Biochemist: A protein surface that mixes charged and nonpolar groups poses a chemical problem: an antibody must cover the greasy parts while compensating each polar group it strips of water. Here the surface belongs to a MazF family transcriptional regulator from Ignavibacteriota.

The target sequence is: MGAFTSGIVVLIPFPFSDLSQSKVRPALILAETKQNEYVLCQITSKAYSDSQAIEITNEDFQNGGLKKVSYVRTSKLFTGSGELFLSQAGELSNIKFNLIIDQIIQMFSSEKRKS

The starting antibody Fv is: VH: QVQLQESGPGLVQPSQSLSITCTVSGFSLEQELDHWVRQSPGKGLEWLGVIVDDDWDVYNAAFISRLSISKDNSKSQVFFKMNSLQTNDTAIYFCVRSYYLLLSPTYWGQGTLVTVSA VL: DVLMTQTPLSLPVSLGDQASISCRSSQTLNRSFLFLLLEWYLQKPGQSPKLLIYKLSNRASGVPDRFSGSGSGTDFTLKISRVEAADLGVYYCFQTVGIPLTFGGGTKLEIK

Here is the predicted structure of the unmutated complex.
Amino acid sequence: MGAFTSGIVVLIPFPFSDLSQSKVRPALILAETKQNEYVLCQITSKAYSDSQAIEITNEDFQNGGLKKVSYVRTSKLFTGSGELFLSQAGELSNIKFNLIIDQIIQMFSSEKRKS
Amino acid sequence: QVQLQESGPGLVQPSQSLSITCTVSGFSLEQELDHWVRQSPGKGLEWLGVIVDDDWDVYNAAFISRLSISKDNSKSQVFFKMNSLQTNDTAIYFCVRSYYLLLSPTYWGQGTLVTVSA
Amino acid sequence: DVLMTQTPLSLPVSLGDQASISCRSSQTLNRSFLFLLLEWYLQKPGQSPKLLIYKLSNRASGVPDRFSGSGSGTDFTLKISRVEAADLGVYYCFQTVGIPLTFGGGTKLEIK
């Protein structure tokens, strides 16, 4: 079966707006947590206020792509069902994806308790 | 009932740019998505791209370097621009609108023939 | 890219015959969600394509019940139980599972 794997960028309706007025946004799949459920990162067209955002360009895709220079918001994690995915827009290169994962890991590692 | 009407140049010379305006009328929901599709004898129906919202457009990789799609909701218009046309870009170009937040081409314009001739 | 292959390329029929059109995808279209992203369109001579079937088997508004879609995995079928003159034209399958969205090559339904 065609499953979504980590590193894939999907188009997803965001339920954060009015239930009758969802907006379609790209998002990066980071991991599958259980059958057809995923952890994702928000992708935005702007990153001016987020020093942790990672820029992606069309050259960072090994398949497909987004035309506009975009930003993976590594602090904007969420979970979603694959039932909500409208389509696969592309897949990031292993190098770029690993960079993103490393930054997320570092973010959590810095919060580890010392006691 | 949604209706779409393409307006384009008809004839274009090689290496020039193509611009097509799609005017949308009738009942419209804000979540509808606008696509461009072309049809040629050699390649059949080809999906070119979709504008997802004001900030994003997603394109067929074969066209990503020379295609842009935009829209102006206040005028109910969708715009298509493609650069560096060649003779094999001769086709009927359709604007298409998806029904609700689906990617399915539900409402089609009647199409505008664009001929690229040296 | 997901390649959609249609057979036959041309399907001559007599009016009243049953017609069957095949579409095969290069990748599985079934997912672990509530709908399959496979559709069928009819383009009559001189007209734009028109949606017939969406989500594998659901008829679009105004489409007669003699049209039916079915299939799973990589193999999909459109059936017309009794062909009428209004059914003549080119039929296309279409997938929205992955970008680029892709059409099949078409099957021309025509009178013998």

Structural biologist: All structures and binding outcomes here come from computation, not experiment. Numbering runs sequentially along each chain. HC and LC mark the antibody's heavy and light chains, and unmarked residues are the target's. Each variant is built on and compared with the working design, the best so far.

Biochemist: What happens with isoleucine in place of HC Asp57 and aspartate in place of LC Gly98?

Structural biologist: The starting design has no reliable pose, so neither original residue has known partners. The variant ranks lower and is dropped. Its placement is also uncertain, leaving the result unexplained.

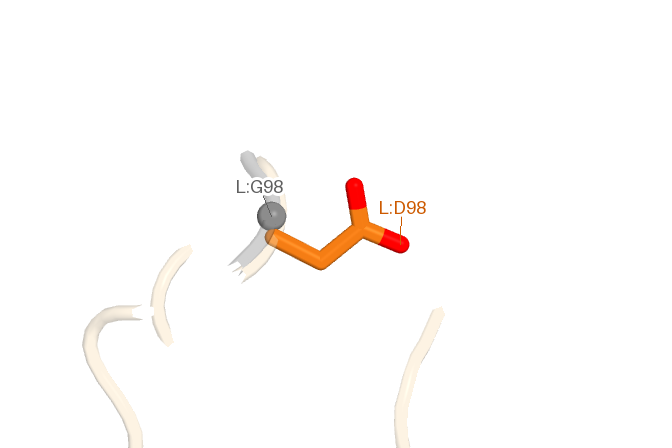
Aspartate in place of LC Gly98, with the old binder overlaid on the new pose; close-ups show old side chains gray, new ones orange and target residues blue, though none is near enough here. In every panel, a dashed line is a polar contact in that particular model; only those that persist from model to model count as bonds in the text.

Biochemist: And methionine in place of HC Trp56, with alanine in place of HC Leu103?

Structural biologist: Their original contacts are unknown. The pair is predicted to weaken binding and is discarded. Both side chains shrink, but without a dependable pose I cannot blame lost packing.

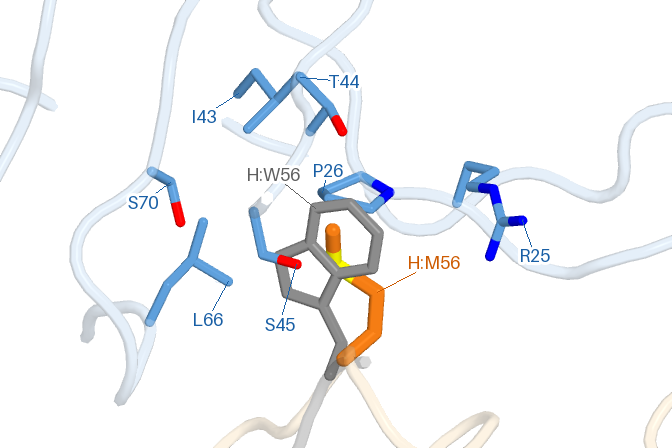
Methionine in place of HC Trp56, with target residues including Arg25, Pro26 and Leu66.

Biochemist: What about tryptophan in place of LC Ile99 and glutamine in place of LC Leu101?

Structural biologist: Both sit in the third LC loop, with no assignable partners. Predicted binding is reduced, so the originals stay. The pose remains too uncertain to say why.

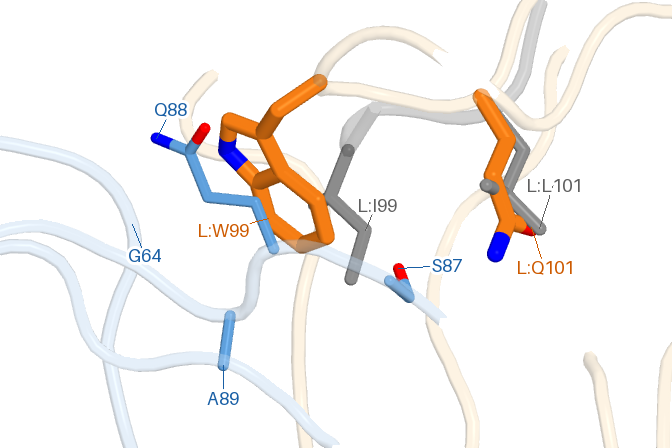
Tryptophan in place of LC Ile99 and glutamine in place of LC Leu101, old binder overlaid on the new pose, with Gly64, Ser87, Gln88 and Ala89.

Biochemist: Tyrosine in place of HC Asp53, and phenylalanine in place of LC Leu101?

Structural biologist: Again the old contacts are undefined. The combination is predicted to be deleterious and is set aside. The two added rings bring no trustworthy pose to interpret.

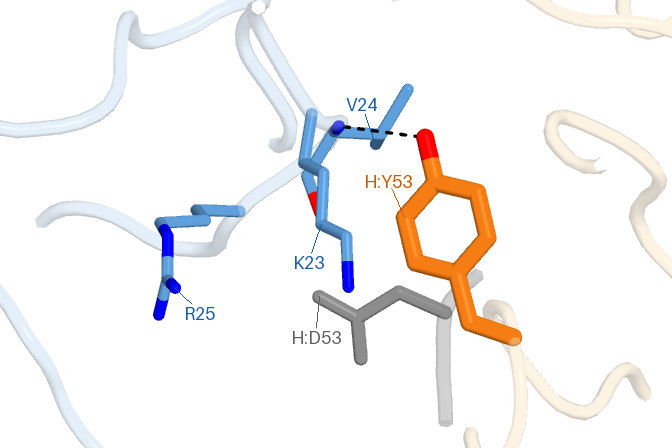
Tyrosine in place of HC Asp53, with Lys23, Val24 and Arg25.

Biochemist: How about leucine in place of LC Arg31 and glycine in place of LC Ile99?

Structural biologist: Neither original can be placed against the target. This variant ranks lower, so the starting design remains. With the pose unresolved, the cause is unknown.

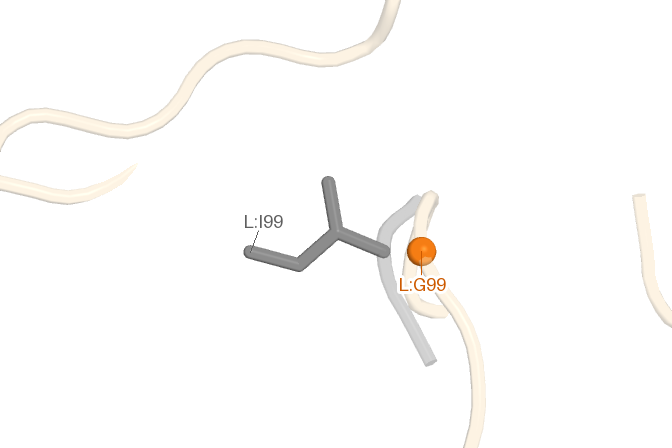
Glycine in place of LC Ile99, old binder overlaid on the new pose, with no target residue near enough to draw.

Biochemist: What does histidine in place of LC Phe35 do?

Structural biologist: The phenylalanine, in the first LC loop, has no established partner. This single change is predicted to improve binding and gives the new working design. A pose emerges, yet the histidine makes no consistent target contact. The more polar ring may act indirectly, perhaps through loop shape.

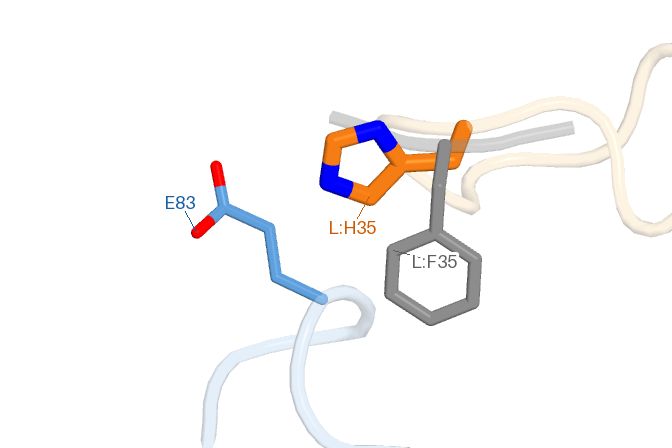
Histidine in place of LC Phe35, with Glu83.

Biochemist: Take glutamate in place of HC Asp54 and phenylalanine in place of HC Trp56.

Structural biologist: In the second HC loop, the aspartate grazes Lys23, while the tryptophan rests against Pro26, Ile43, Thr44, Ser45 and Ser70. Predicted binding is improved, and both changes carry forward. The glutamate's backbone hydrogen-bonds to Lys68, and the phenylalanine meets Leu11, Val24, Arg25 and Pro26. HC Ile64 gains a backbone bond to Lys67, although HC Val52 and HC Asp55 lose contacts. The loop may sit better against this largely nonpolar patch, but neither change is isolated.

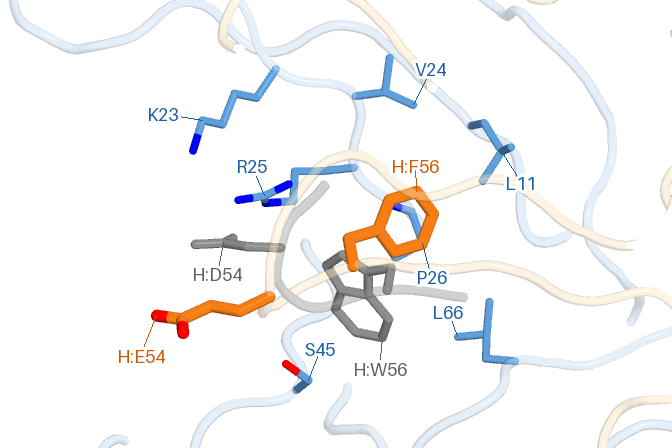
Phenylalanine in place of HC Trp56 and glutamate in place of HC Asp54, with target residues including Leu11, Val24, Arg25 and Pro26.

Biochemist: And isoleucine in place of HC Gln31, with tryptophan in place of HC Asp55?

Structural biologist: The glutamine brushes Gln21. The aspartate forms a salt bridge with Lys46 and a backbone hydrogen bond to Ser45. The variant is predicted to impair binding and is dropped. Isoleucine finds no lasting partner, while tryptophan keeps the backbone bond and lies against Lys46. That packing may be a poor exchange for charge pairing.

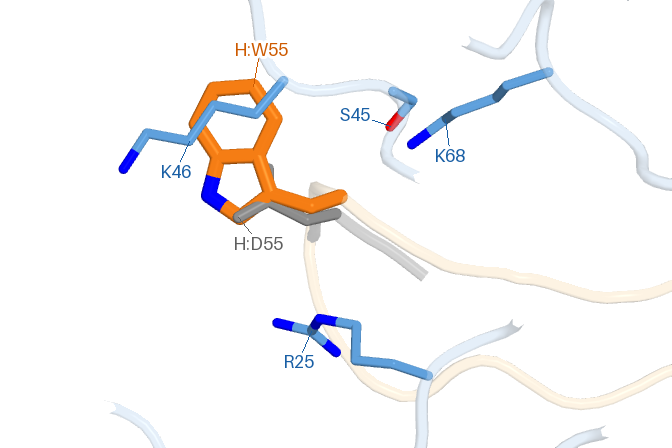
Tryptophan in place of HC Asp55, with Arg25, Ser45, Lys46 and Lys68.

Biochemist: What about tyrosine in place of LC Leu37 and isoleucine in place of LC Val97?

Structural biologist: The leucine hardly reaches Leu86, and the valine's backbone bonds to Ser87 and Gln88. Together the changes are predicted to strengthen binding, and both join the working design. Tyrosine packs against Phe4 and hydrogen-bonds to the Phe85 backbone, while isoleucine retains only the Gln88 bond. HC Asp57 also gains a backbone bond with Lys67. A ring tipped with a hydroxyl plausibly suits this mixed surface, though the credit belongs to the pair.

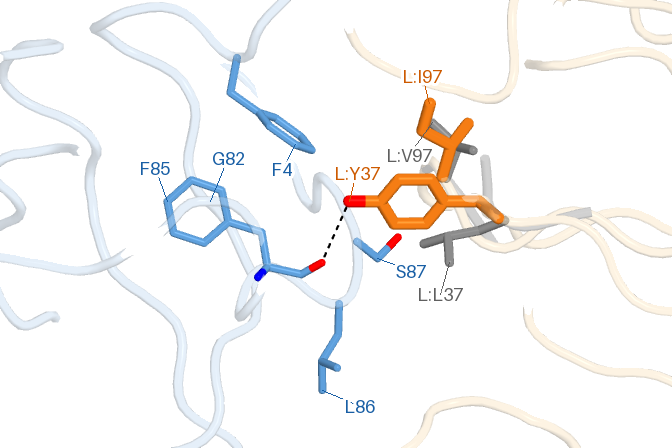
Isoleucine in place of LC Val97 and tyrosine in place of LC Leu37, with Phe4, Gly82, Phe85, Leu86 and Ser87.

Biochemist: Valine in place of HC Leu33, and tryptophan in place of HC Phe56?

Structural biologist: The leucine touches Val24, and the phenylalanine now lies against Arg25, Pro26, Ile43, Thr44, Ser45 and Leu66. Predicted binding is essentially unchanged, so the working design stands. Valine still reaches Val24. Tryptophan keeps most of the packing and hydrogen-bonds to Ser70, suggesting that either aromatic ring fits.

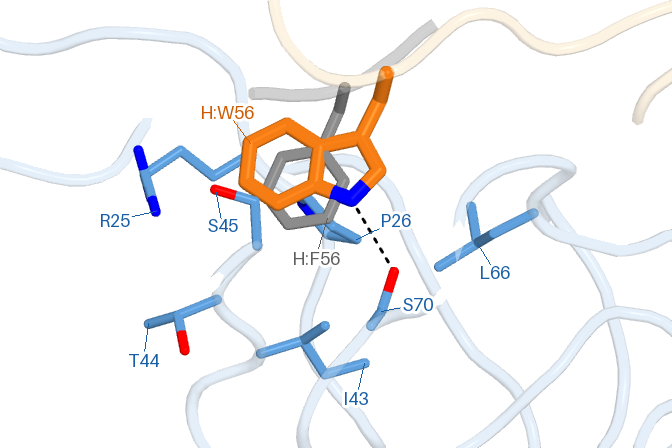
Tryptophan in place of HC Phe56, with target residues including Pro26, Leu66 and Ser70.

Biochemist: Suppose we put lysine in place of both LC Phe33 and LC Ile97.

Structural biologist: The phenylalanine has no stable contact, and the isoleucine pairs backbone to backbone with Gln88. The variant is predicted to be neutral and is not kept. LC Lys33 stays unengaged. LC Lys97 preserves the Gln88 bond and adds bonds to Gly2 and Ser87. Backbone bonding probably explains the tolerance at this position.

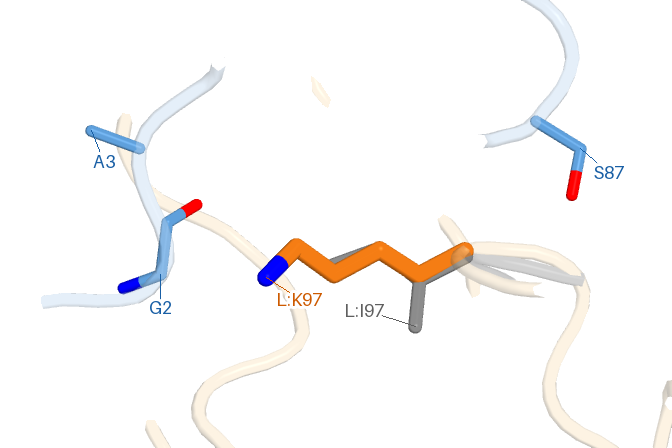
Lysine in place of LC Ile97, with Gly2, Ala3 and Ser87.

Biochemist: How about alanine in place of HC Val52 and tyrosine in place of LC Gly98?

Structural biologist: The valine packs against Val24, and the glycine's backbone bonds to Ser87. Predicted binding is sharply reduced, and the variant is discarded. Alanine loses hold of the target, while tyrosine leans on Gln88 without the Ser87 bond. The salt bridge from HC Asp53 to Lys23 and two backbone bonds to Lys67 also disappear. Lost packing, bulk in a tight loop, or both may shift the interface.

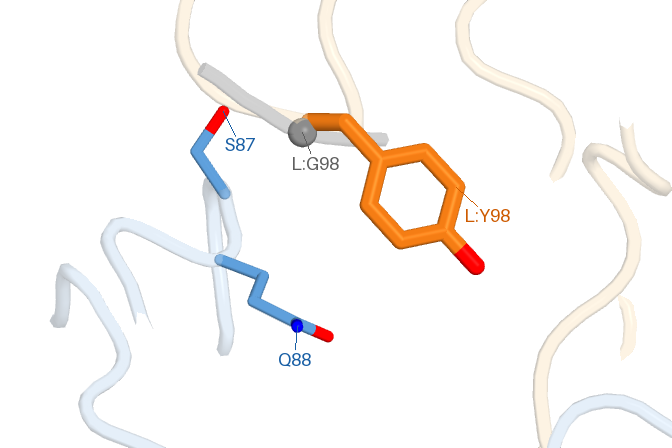
Tyrosine in place of LC Gly98, with Ser87 and Gln88.

Biochemist: And lysine in place of HC Asp55, with threonine in place of LC Tyr37?

Structural biologist: The aspartate touches and hydrogen-bonds to Ser45, and the tyrosine engages Phe4 and the Phe85 backbone. This ranks lower, so both originals stay. Lysine brings positive charge close to Arg25, and threonine makes no persistent contact. Repulsion and lost reach could each contribute.

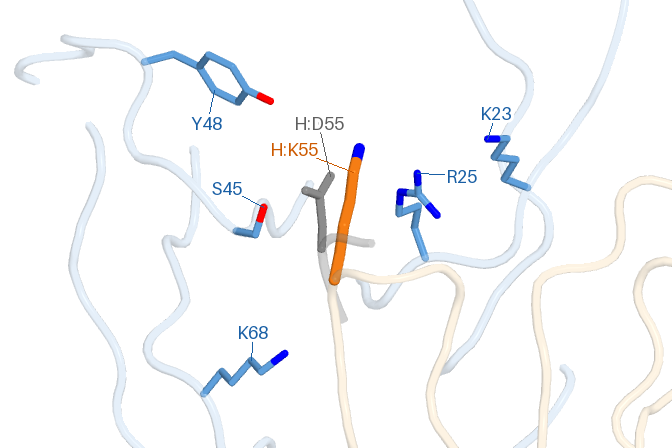
Lysine in place of HC Asp55, with target residues including Lys23, Arg25 and Ser45.

Biochemist: What of proline in place of HC Asp53, with lysine in place of LC Phe33?

Structural biologist: The aspartate packs and pairs charges with Lys23, while the phenylalanine is unengaged. The variant ranks about level and is not adopted. Proline keeps the packing without the salt bridge, and lysine again finds no partner. HC Glu54 gains a salt bridge with Arg25, which may compensate.

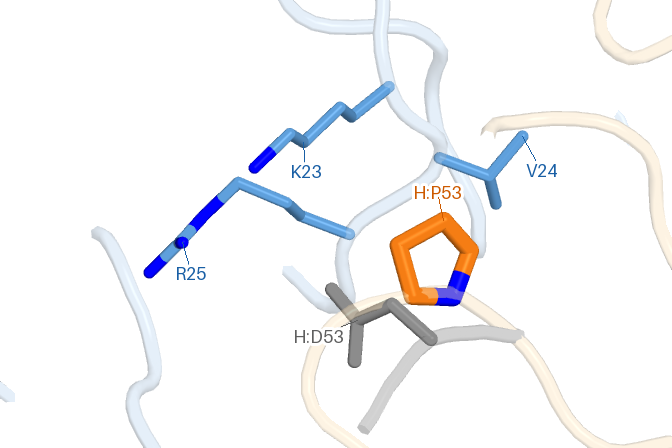
Proline in place of HC Asp53, with Lys23, Val24 and Arg25.

Biochemist: Phenylalanine in place of HC Tyr100, and aspartate in place of LC Leu101?

Structural biologist: The tyrosine, in the third HC loop, hydrogen-bonds to the Ser22 backbone. The leucine only skims Ser87. The pair is predicted to weaken binding greatly and is dropped. Phenylalanine, lacking the hydroxyl, merely grazes Ser22, and aspartate still skims Ser87. HC Leu101 loses its Ser22 contact, and LC Gly98 its Ser87 bond. The missing hydroxyl may matter, but so may replacing LC Leu101, as every variant altering it ranks lower.

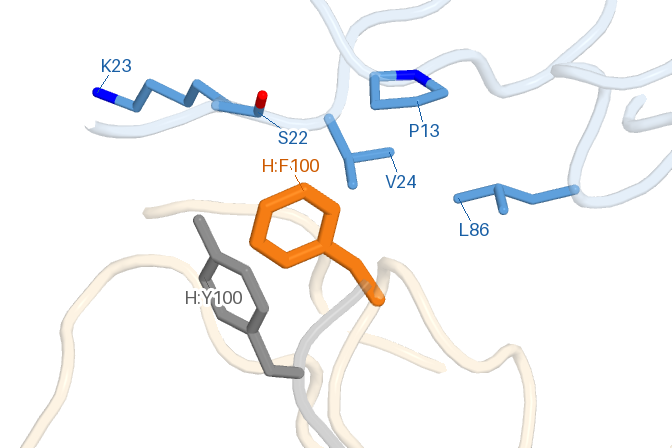
Phenylalanine in place of HC Tyr100, old binder overlaid on the new pose, with target residues including Pro13, Ser22 and Lys23.

Biochemist: What happens with isoleucine in place of LC Thr96?

Structural biologist: The threonine bonds to Ser87 through its backbone. The change is predicted to be neutral, and the working design stays. Isoleucine makes the same bond, so the hydroxyl appears dispensable.

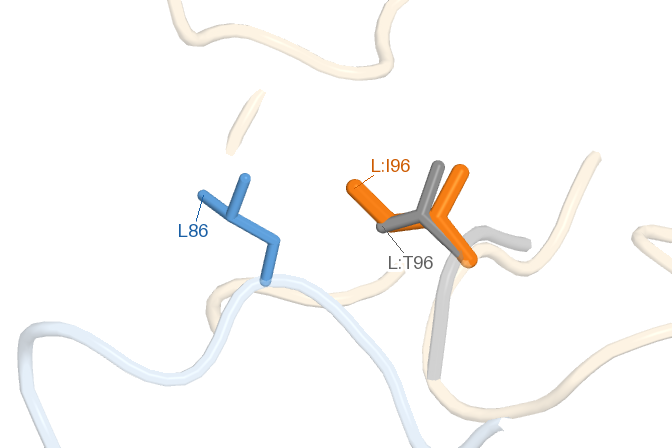
Isoleucine in place of LC Thr96, with Leu86.

Biochemist: And threonine in place of HC Leu102, with histidine in place of LC Arg31?

Structural biologist: The leucine has no regular partner. The arginine lies along Gly2, Ala3 and Phe4, bonding to the Gly2 backbone. The pair is predicted to be beneficial, and both are kept. Threonine remains unengaged, while histidine keeps Phe4 and hydrogen-bonds to Asn36 and Tyr38. LC Ser32 gains a bond to Gln35, and LC Ile97 adds contacts with Phe4 and Ser87. A compact polar ring may fit better here, though threonine could help indirectly.

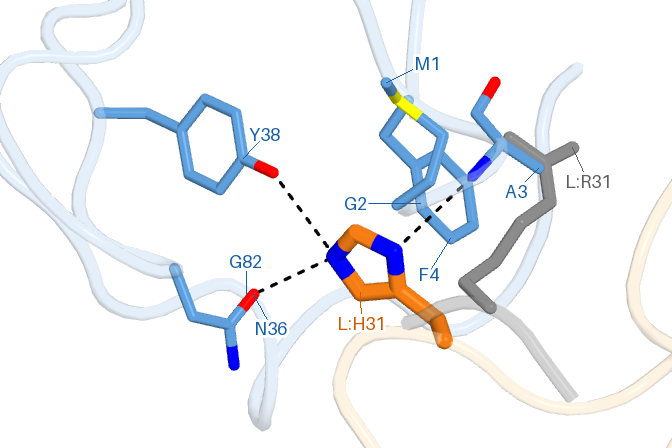
Histidine in place of LC Arg31, with target residues including Phe4, Asn36 and Tyr38.

Biochemist: Where does that leave the antibody?

Structural biologist: That last variant is the best overall, ranking far higher than the start, with a confidently modelled interface. It carries HC Glu54, HC Phe56, HC Thr102, LC His31, LC His35, LC Tyr37 and LC Ile97.

Its sequence is: VH: QVQLQESGPGLVQPSQSLSITCTVSGFSLEQELDHWVRQSPGKGLEWLGVIVDEDFDVYNAAFISRLSISKDNSKSQVFFKMNSLQTNDTAIYFCVRSYYLTLSPTYWGQGTLVTVSA VL: DVLMTQTPLSLPVSLGDQASISCRSSQTLNHSFLHLYLEWYLQKPGQSPKLLIYKLSNRASGVPDRFSGSGSGTDFTLKISRVEAADLGVYYCFQTIGIPLTFGGGTKLEIK

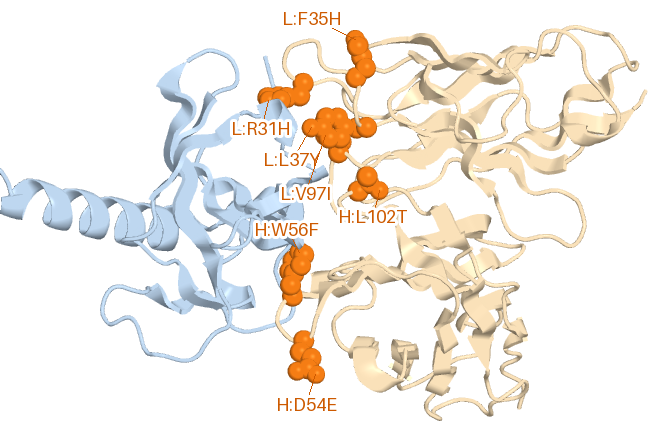
The final complex, target pale blue and binder pale orange, with side chains that differ from the start as orange spheres.

Biochemist: So what does this target want from a binder?

Structural biologist: The predictions favor an acidic second HC loop, spanning positions 53 to 55, near Lys23, Arg25 and Ser45, with an aromatic ring at HC 56 over the Pro26 patch. HC Tyr100 supplies a bond to Ser22, and HC Leu101 packs beside it. Around Phe4, they favor rings that also hydrogen-bond, LC His31 and LC Tyr37, with LC His35 apparently helping indirectly. Backbone bonds hold Lys67, Lys68, Ser87 and Gln88, which probably explains the side-chain freedom at LC 96 and 97.

They argue against positive charge or bulk at HC 55, shrinking HC Val52 or LC Tyr37, removing the HC Tyr100 hydroxyl, and replacing LC Gly98 or LC Leu101. Those warnings all come from paired changes, so each position's share remains uncertain.